Editing a minibinder against an anti-sigma factor antagonist

The target is an anti-sigma factor antagonist from an unclassified Pseudanabaena.

Target sequence: MTTFTATAPTISLTAFKSGTALVLRPDAARLDLEVAEQLLQRVESYFSANQLMNREQDVTVLVDLQNVAFLDSKGLGALLSALKIASAHNGKLFLCSLQESVRLLCEITKMDRVFTIFEDCESFSQYSANMLEGDLRDRPLITL

Starting minibinder: NFFDSFINYDKALKIFDKVMEKVKEEFAKEHGVSPEDAETNPEFVKYLRKNKDKIPIEFWKLAQ

The predicted pose of the binder on its target:
Amino acid sequence: MTTFTATAPTISLTAFKSGTALVLRPDAARLDLEVAEQLLQRVESYFSANQLMNREQDVTVLVDLQNVAFLDSKGLGALLSALKIASAHNGKLFLCSLQESVRLLCEITKMDRVFTIFEDCESFSQYSANMLEGDLRDRPLITL
Amino acid sequence: NFFDSFINYDKALKIFDKVMEKVKEEFAKEHGVSPEDAETNPEFVKYLRKNKDKIPIEFWKLAQ
Repeated sequence: MTTFTATAPTISLTAFKSGTALVLRPDAARLDLEVAEQLLQRVESYFSANQLMNREQDVTVLVDLQNVAFLDSKGLGALLSALKIASAHNGKLFLCSLQESVRLLCEITKMDRVFTIFEDCESFSQYSANMLEGDLRDRPLITL
Repeated sequence: NFFDSFINYDKALKIFDKVMEKVKEEFAKEHGVSPEDAETNPEFVKYLRKNKDKIPIEFWKLAQ
């Protein structure tokens, strides 16, 4: 007799550190409800765990959208909620690696004025390194 | 920021849904596809690019 256990859905969110930032990379082409809930849970957990006093650096999350081809209102709502969570904890949340489809949607909805967006994760890493090693002479110019 | 002066994020999300529904319907009529297939159609990004300035105007009208 074979007992069949249904395989739980694979988590579609890769998480890793880059310098002092937590990078969250959705692996799905569309931000569905499950991915959005996992994104928000990781964001909330990270900022809550790192809100302790005596930190010298801003607590930072970078959402890497390189795999995301489409963003509906549920996905946009998740990104706005994540930004709101970061702000409530005096942290920073950034986006990077927008595909053209997502970039156009942000331009159409004016969300490019709400988020700070990097071309890719490497660009963010260079910005972050300059802020930690240098002074304010190399201010980032972040636009869509 | 004109957009930020007139709506909050919850209101903006509702307007986003209404605008995108209208955009998909217009695209579908012009390209002979169903609105449900618009977002995966290779021509949809080109349509957004061509019409991006007009779409923000419609977005603001729905917000008011």

Every structure and outcome here is a computed prediction, with nothing measured in an assay.

With Phe16 to Gln and Lys52 to Asn, the binder is predicted to grip the target worse. In the starting design, Phe16 on helix 1 lies against the target's Asp72, Ser73, Leu76 and Thr109, while Lys52 on helix 3 forms a salt bridge with the target's Glu107. The mutant cannot be placed reliably on the target. Losing the ring, the charge or both could be responsible, and the starting design remains the current lead.

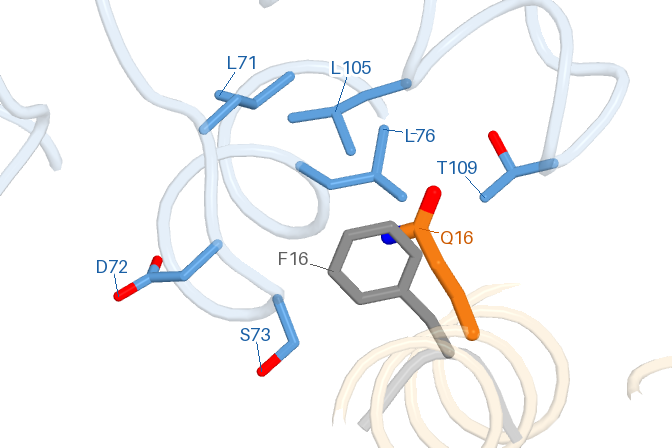
Phe16 to Gln overlaid on the earlier pose near the target's Asp72, Ser73, Leu76 and Thr109, with the old side chain gray, the new one orange and target residues blue. Throughout, dashed lines are the polar contacts of just the one model drawn; the text goes by what most predictions agree on, which may be fewer bonds.

Pairing Phe3 to Tyr with Leu13 to Val places the mutant level with the current lead in predicted binding. Leu13 on helix 1 rests against the target's Leu76, Gly77 and Leu80, whereas the shorter valine only brushes Ser73, Gly77 and Leu80. In a binder loop, position 3 goes from no stable contact to grazing the target's Ser87. Neither edit is kept.

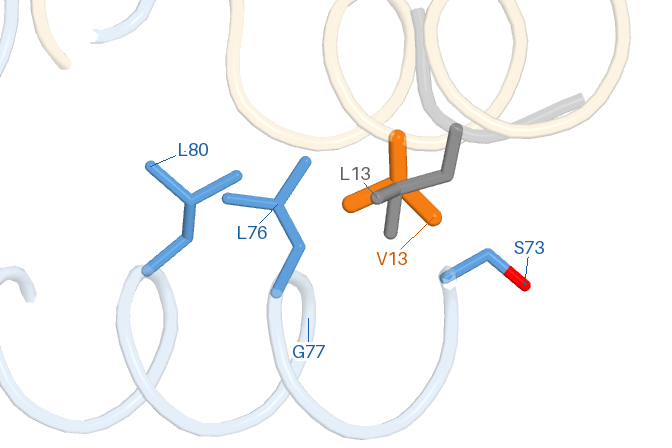
Leu13 to Val beside the target's Ser73, Leu76, Gly77 and Leu80.

Given Asp17 to Glu, binding is expected to improve. The aspartate on helix 1 hydrogen bonds to the target's Ser73, and glutamate, one carbon longer, leans against that serine instead. The binder shifts, bringing its Tyr9 against the target's Leu83 and Lys84 and its Leu13 against Ser73. The benefit may come from this reseating of the helix. The mutant becomes the current lead.

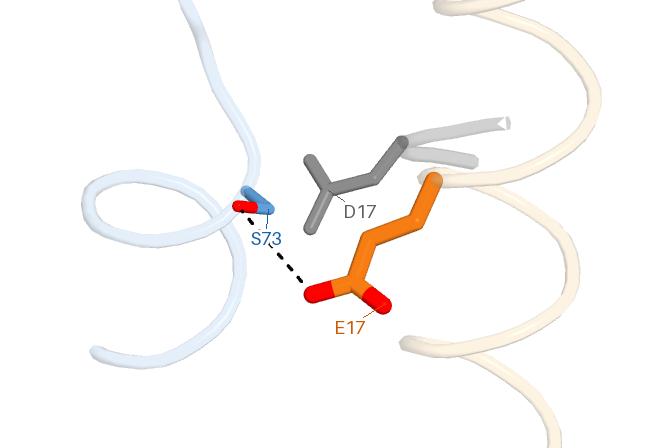
Asp17 to Glu next to the target's Ser73.

Once Val45 to Ala is introduced, the design becomes a weaker binder in the prediction. Val45 on helix 3 touches the target's Glu100 and Ser101, but alanine reaches only Ser101. The binder's Leu48 also picks up Ser101, apparently without making up for the two missing methyl groups. Valine stays.

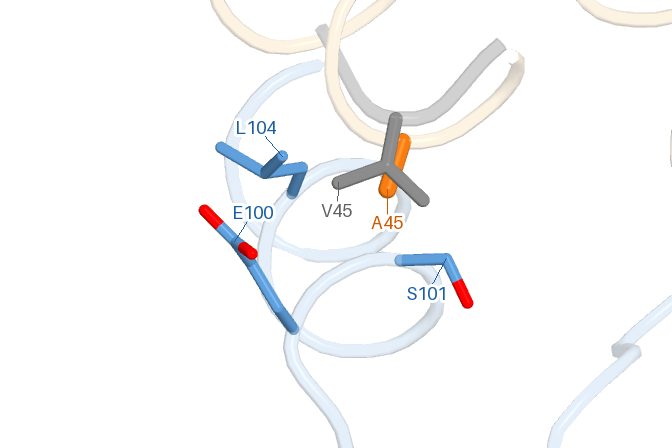
Val45 to Ala facing the target's Glu100, Ser101 and Leu104.

The Arg49 to Thr mutant is predicted to perform worse than the current lead. Arg49 extends from helix 3 to form a salt bridge with the target's Glu100. The mutant's placement is too uncertain to read contacts from, but short, neutral threonine cannot supply that charge pair, a likely reason for the decline. The edit is dropped.

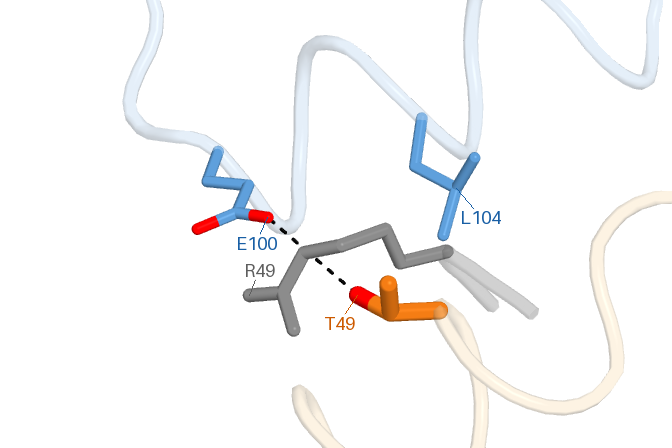
Arg49 to Thr near the target's Glu100 and Leu104.

With Phe16 to Tyr and Pro56 to Ser, the modelled binder appears to hold the target more tightly. Tyr16 keeps the ring's contacts and adds a hydrogen bond to the backbone of the target's Leu71. On helix 3, Pro56 has no lasting contact in the current lead, while serine meets the target's Ile108 and hydrogen bonds to its backbone. The pose shifts too, bringing the binder's Met20 and Lys24 against the target's Phe70. Either new hydroxyl could be helping, and both edits carry forward.

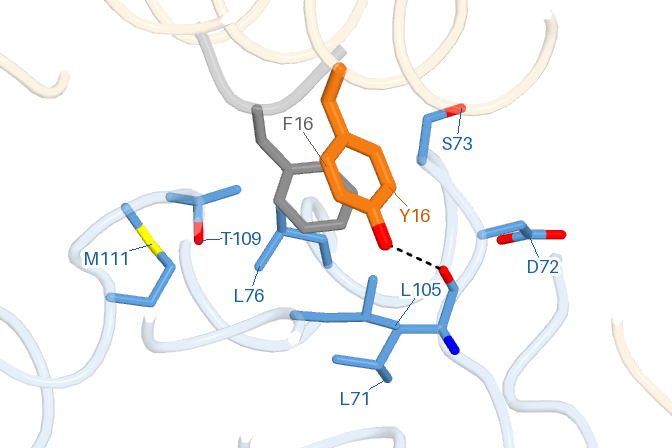
Phe16 to Tyr among the target's Leu71, Asp72, Ser73, Leu76 and Thr109.

With Tyr16 to Phe and Glu39 to Gln, the binder's predicted grip is worse. Removing the hydroxyl removes its bond to the target's Leu71. On helix 2, Glu39 lies against the target's Arg30 and Phe70 and forms a salt bridge with the arginine; neutral glutamine trades these for a hydrogen bond to the Leu71 backbone. The cost cannot be divided between the edits, and both are discarded.

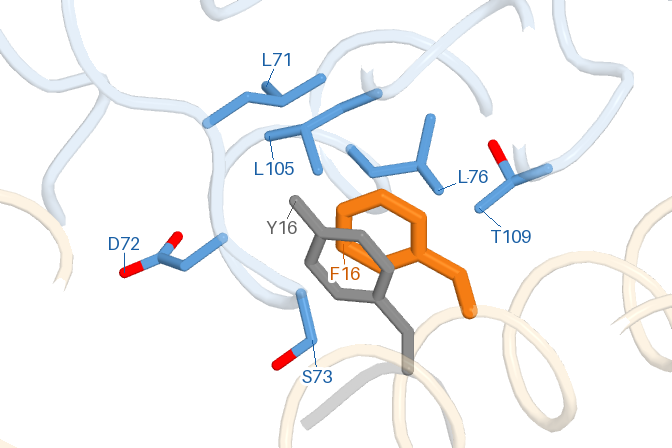
Tyr16 to Phe with the target's Leu71, Asp72, Ser73, Leu76 and Thr109.

The prediction for Phe59 to His places it level with the current lead. Phe59 on helix 3 touches the target's Thr109, and histidine touches both Thr109 and Ile108, while other contacts come and go. A smaller, more polar ring seems tolerated here but brings no clear advantage, so phenylalanine stays.

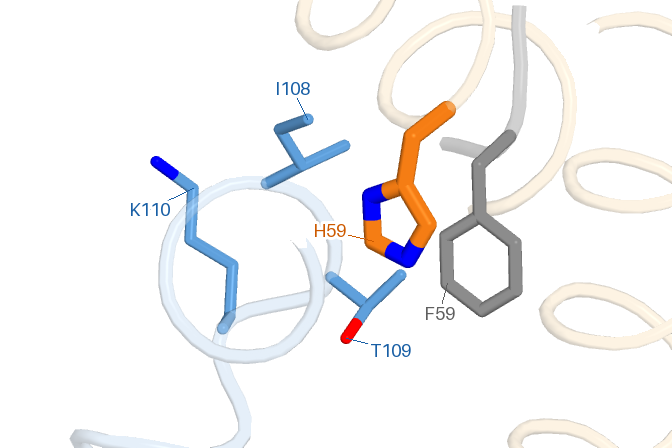
Phe59 to His beside the target's Ile108, Thr109 and Lys110.

Given Glu17 to His and Lys52 to Met, the expected binding is diminished. Position 17 only skims the target's Ser73 either way. Met52 keeps lysine's contact with the target's Ile108 and adds Leu104, but gives up the salt bridge to Glu107. That lost charge pair is a plausible cause, though the histidine may contribute. Neither edit is retained.

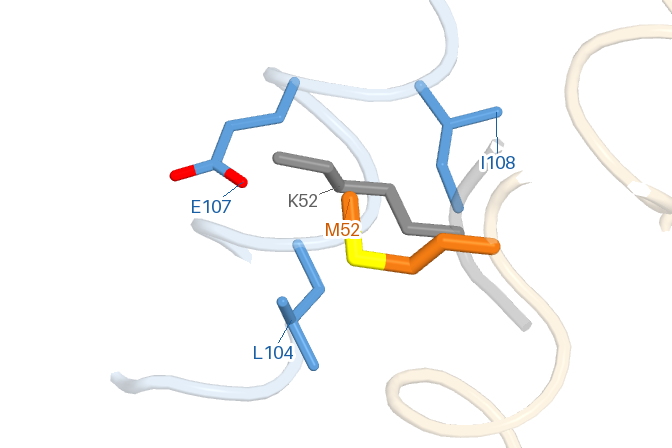
Lys52 to Met near the target's Leu104, Glu107 and Ile108.

Once Val45 to Ser is introduced, the design is computed to be a weaker binder. Serine still meets the target's Glu100 and Ser101, so the contacts alone do not explain the result. Together with the alanine mutant, it suggests that valine's nonpolar bulk matters here. The current lead stands.

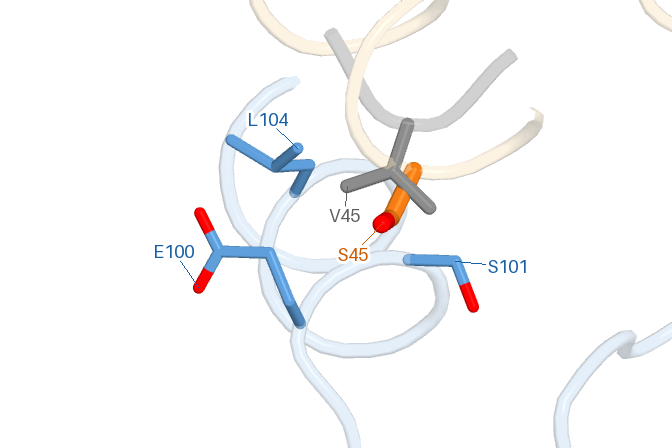
Val45 to Ser opposite the target's Glu100, Ser101 and Leu104.

The mutant combining Leu13 to Ile and Lys52 to Phe performs worse than the current lead in the prediction. Ile13 keeps the target's Gly77 but exchanges Leu76 for Ser73 and Leu80. Phe52 spreads across the target's Leu104, Glu107 and Ile108 with no charge to offer the glutamate. Extra nonpolar contact may be a poor substitute for the salt bridge, although again a second edit clouds the reading. Both are dropped.

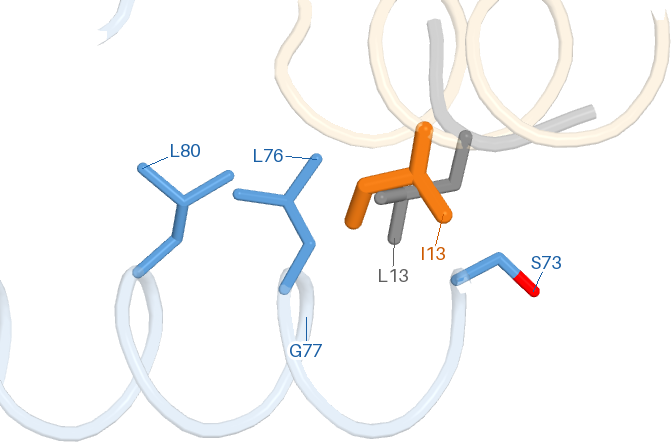
Leu13 to Ile alongside the target's Ser73, Leu76, Gly77 and Leu80.

With Val45 to Tyr, the modelled binder appears to bind far less tightly. Tyrosine touches the same target residues, Glu100 and Ser101, while the binder's Lys24 loses the target's Phe70 and its Ser56 no longer nestles against the target's Ile108. The large ring may disturb how the binder sits. Valine, which has fared better than both smaller and larger replacements, remains.

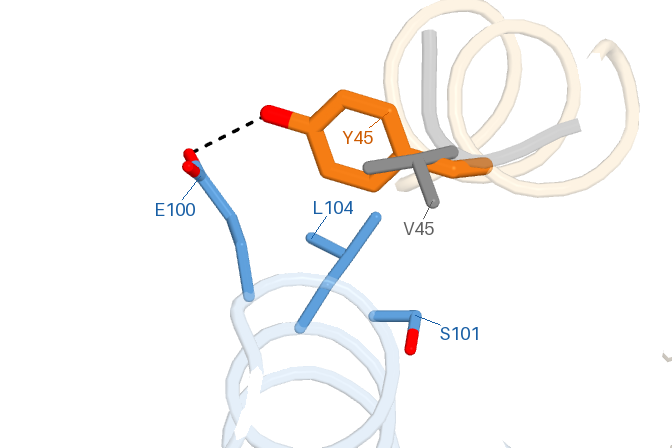
Val45 to Tyr by the target's Glu100, Ser101 and Leu104.

With Phe6 to Trp and Asp10 to Leu, both on helix 1, the binder is predicted to grip the target better. Phe6 rests on the target's Val114, whereas tryptophan only grazes Lys84, and position 10 has no persistent target contact before or after. The contacts do not explain the gain. Leucine generally suits a helix better than aspartate, so an effect on the binder's own fold is possible. Both edits enter the current lead.

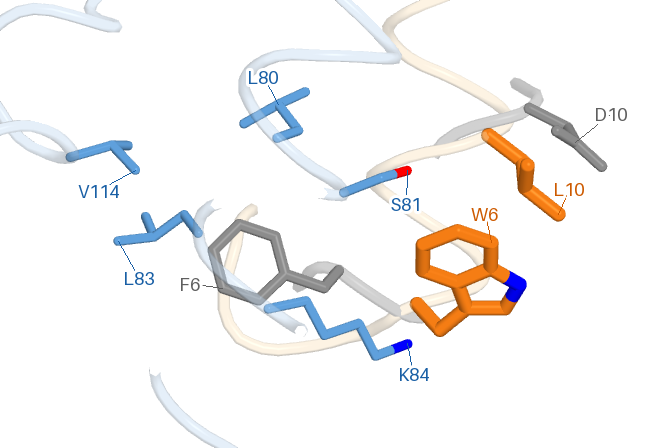
Phe6 to Trp and Asp10 to Leu with the target's Leu80, Lys84 and Val114.

The calculation for Ile55 to Arg places it below the current lead. Both side chains reach from helix 3 to the target's Ile108, but in the mutant the binder's Lys52 loses its own contact with that residue. A branched hydrocarbon probably suits this nonpolar partner better than a long, charged chain. Isoleucine is kept.

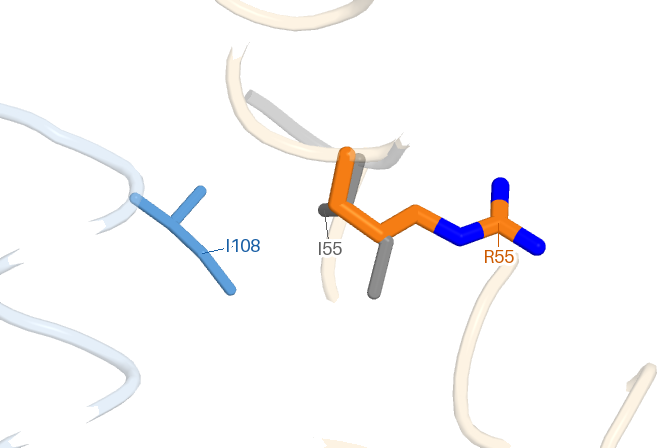
Ile55 to Arg next to the target's Ile108.

Given Tyr16 to Trp and Glu17 to Ser, binding is expected to be greatly diminished. Tryptophan keeps the target's Ser73, Leu76 and Thr109 and adds Leu105, but loses Asp72 and Leu71, including the backbone hydrogen bond. Position 17 stays in glancing contact with Ser73. The larger ring is the likelier cause, though it is not tested alone, and neither edit survives.

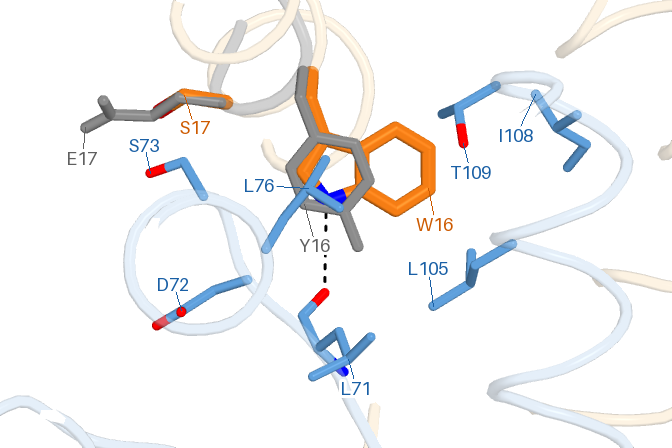
Tyr16 to Trp and Glu17 to Ser among the target's Leu71, Asp72, Ser73, Leu76, Leu105 and Thr109.

Once Arg49 to Tyr is introduced, the design becomes a much weaker binder in the prediction. Tyrosine hydrogen bonds to the target's Glu100 and lies against Leu104, but the salt bridge is gone, as is the contact between the binder's Val45 and Glu100. Two very different neutral replacements have now fared worse, suggesting that the positive charge matters. Arginine stays.

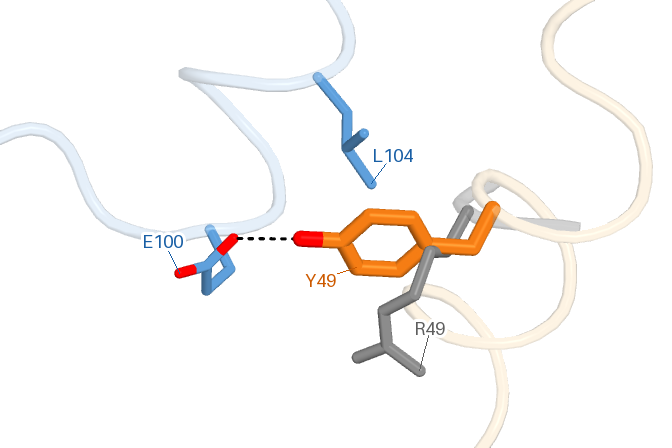
Arg49 to Tyr facing the target's Glu100 and Leu104.

The Phe3 to Tyr mutant is predicted to perform better than the current lead. By now Phe3 lies against the target's Met111 and Val114. Tyrosine keeps both, adds Leu80, and makes backbone hydrogen bonds with the target's Lys84 and Thr109, which plausibly anchor the binder's loop. The same edit brought no gain alongside Leu13 to Val, perhaps because the loop was not yet engaged or because valine offset it. This time it is kept.

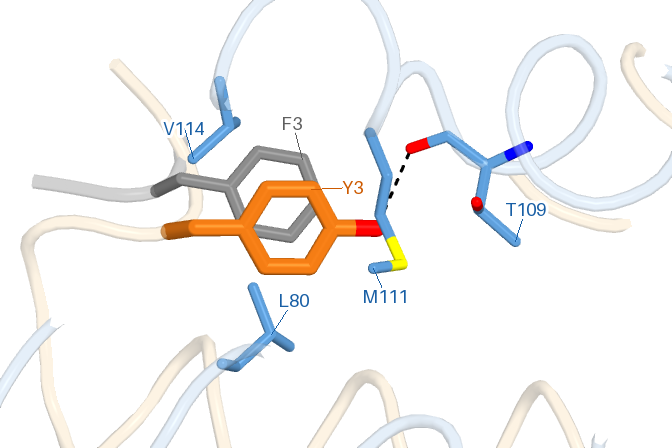
Phe3 to Tyr amid the target's Leu80, Thr109, Met111 and Val114.

With Glu21 to Lys, the modelled binder appears to bind just as tightly. Neither side chain at this helix 1 position makes a sustained target contact, which probably explains why reversing the charge matters so little. The edit is not adopted.

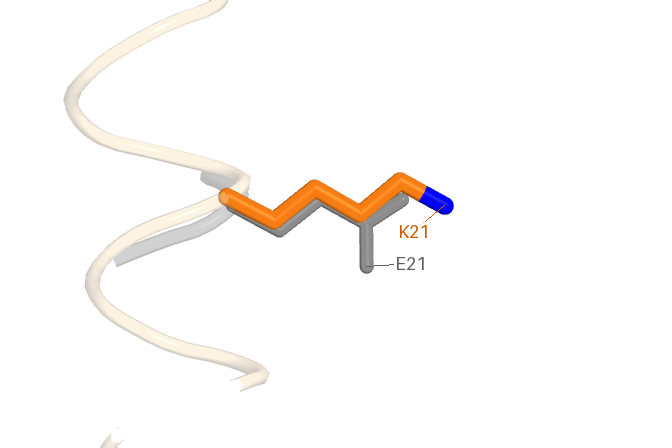
Glu21 to Lys, with no target residue near enough to draw.

With Glu43 to Asn, the binder's predicted grip is about the same. This helix 3 position has no regular partner on the target before or after, so its charge seems dispensable. The current lead is unchanged.

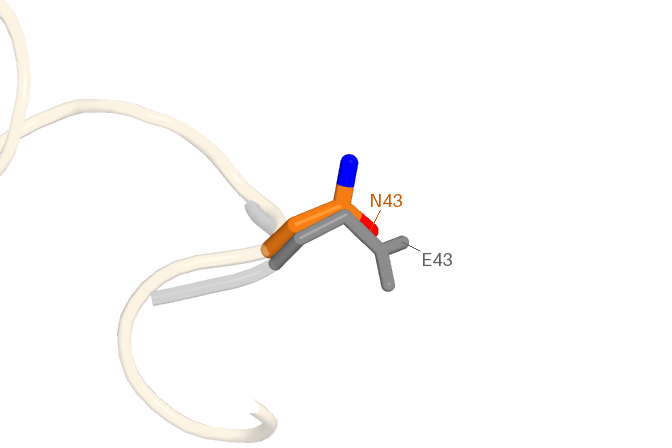
Glu43 to Asn, with no target residue close enough to show.

The best design overall carries Phe3 to Tyr, Phe6 to Trp, Asp10 to Leu, Phe16 to Tyr, Asp17 to Glu and Pro56 to Ser. It is predicted to bind far better than the start, and its interface is modelled with confidence.

Final sequence: NFYDSWINYLKALKIYEKVMEKVKEEFAKEHGVSPEDAETNPEFVKYLRKNKDKISIEFWKLAQ

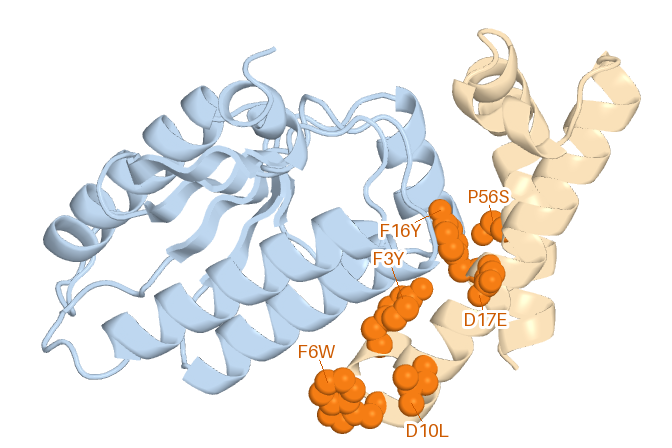
The final complex, with the target pale blue, the binder pale orange and side chains that differ from the start as orange spheres.

Against this target, the predictions favor side chains that combine close packing with hydrogen bonds to the target's backbone. The binder's Tyr3 is the clearest case, covering the target's Leu80, Met111 and Val114 while bonding to Thr109. Tyr16 likewise bonds to the target's Leu71 and Ser56 to its Ile108, though their benefit is seen only as a pair. The binder's unedited Tyr9 and Trp60 follow the same pattern at the target's Gly77 and Ile108, respectively. On helix 1, glutamate is preferred to aspartate at 17, and Trp6 with Leu10 helps for reasons that remain unclear.

The predictions also favor keeping three binder charges: Arg49 for the target's Glu100, Lys52 for its Glu107 and Glu39 for its Arg30. Only Arg49 is tested alone, so its case is the strongest. Compact, branched nonpolar residues suit binder positions 45 and 55, with valine against the target's Glu100 and Ser101 and isoleucine against its Ile108. The changes to avoid, as modelled, are neutralizing those salt bridges, shrinking Val45 or giving it a bulky ring, putting arginine at 55 and, probably, enlarging Tyr16 to tryptophan.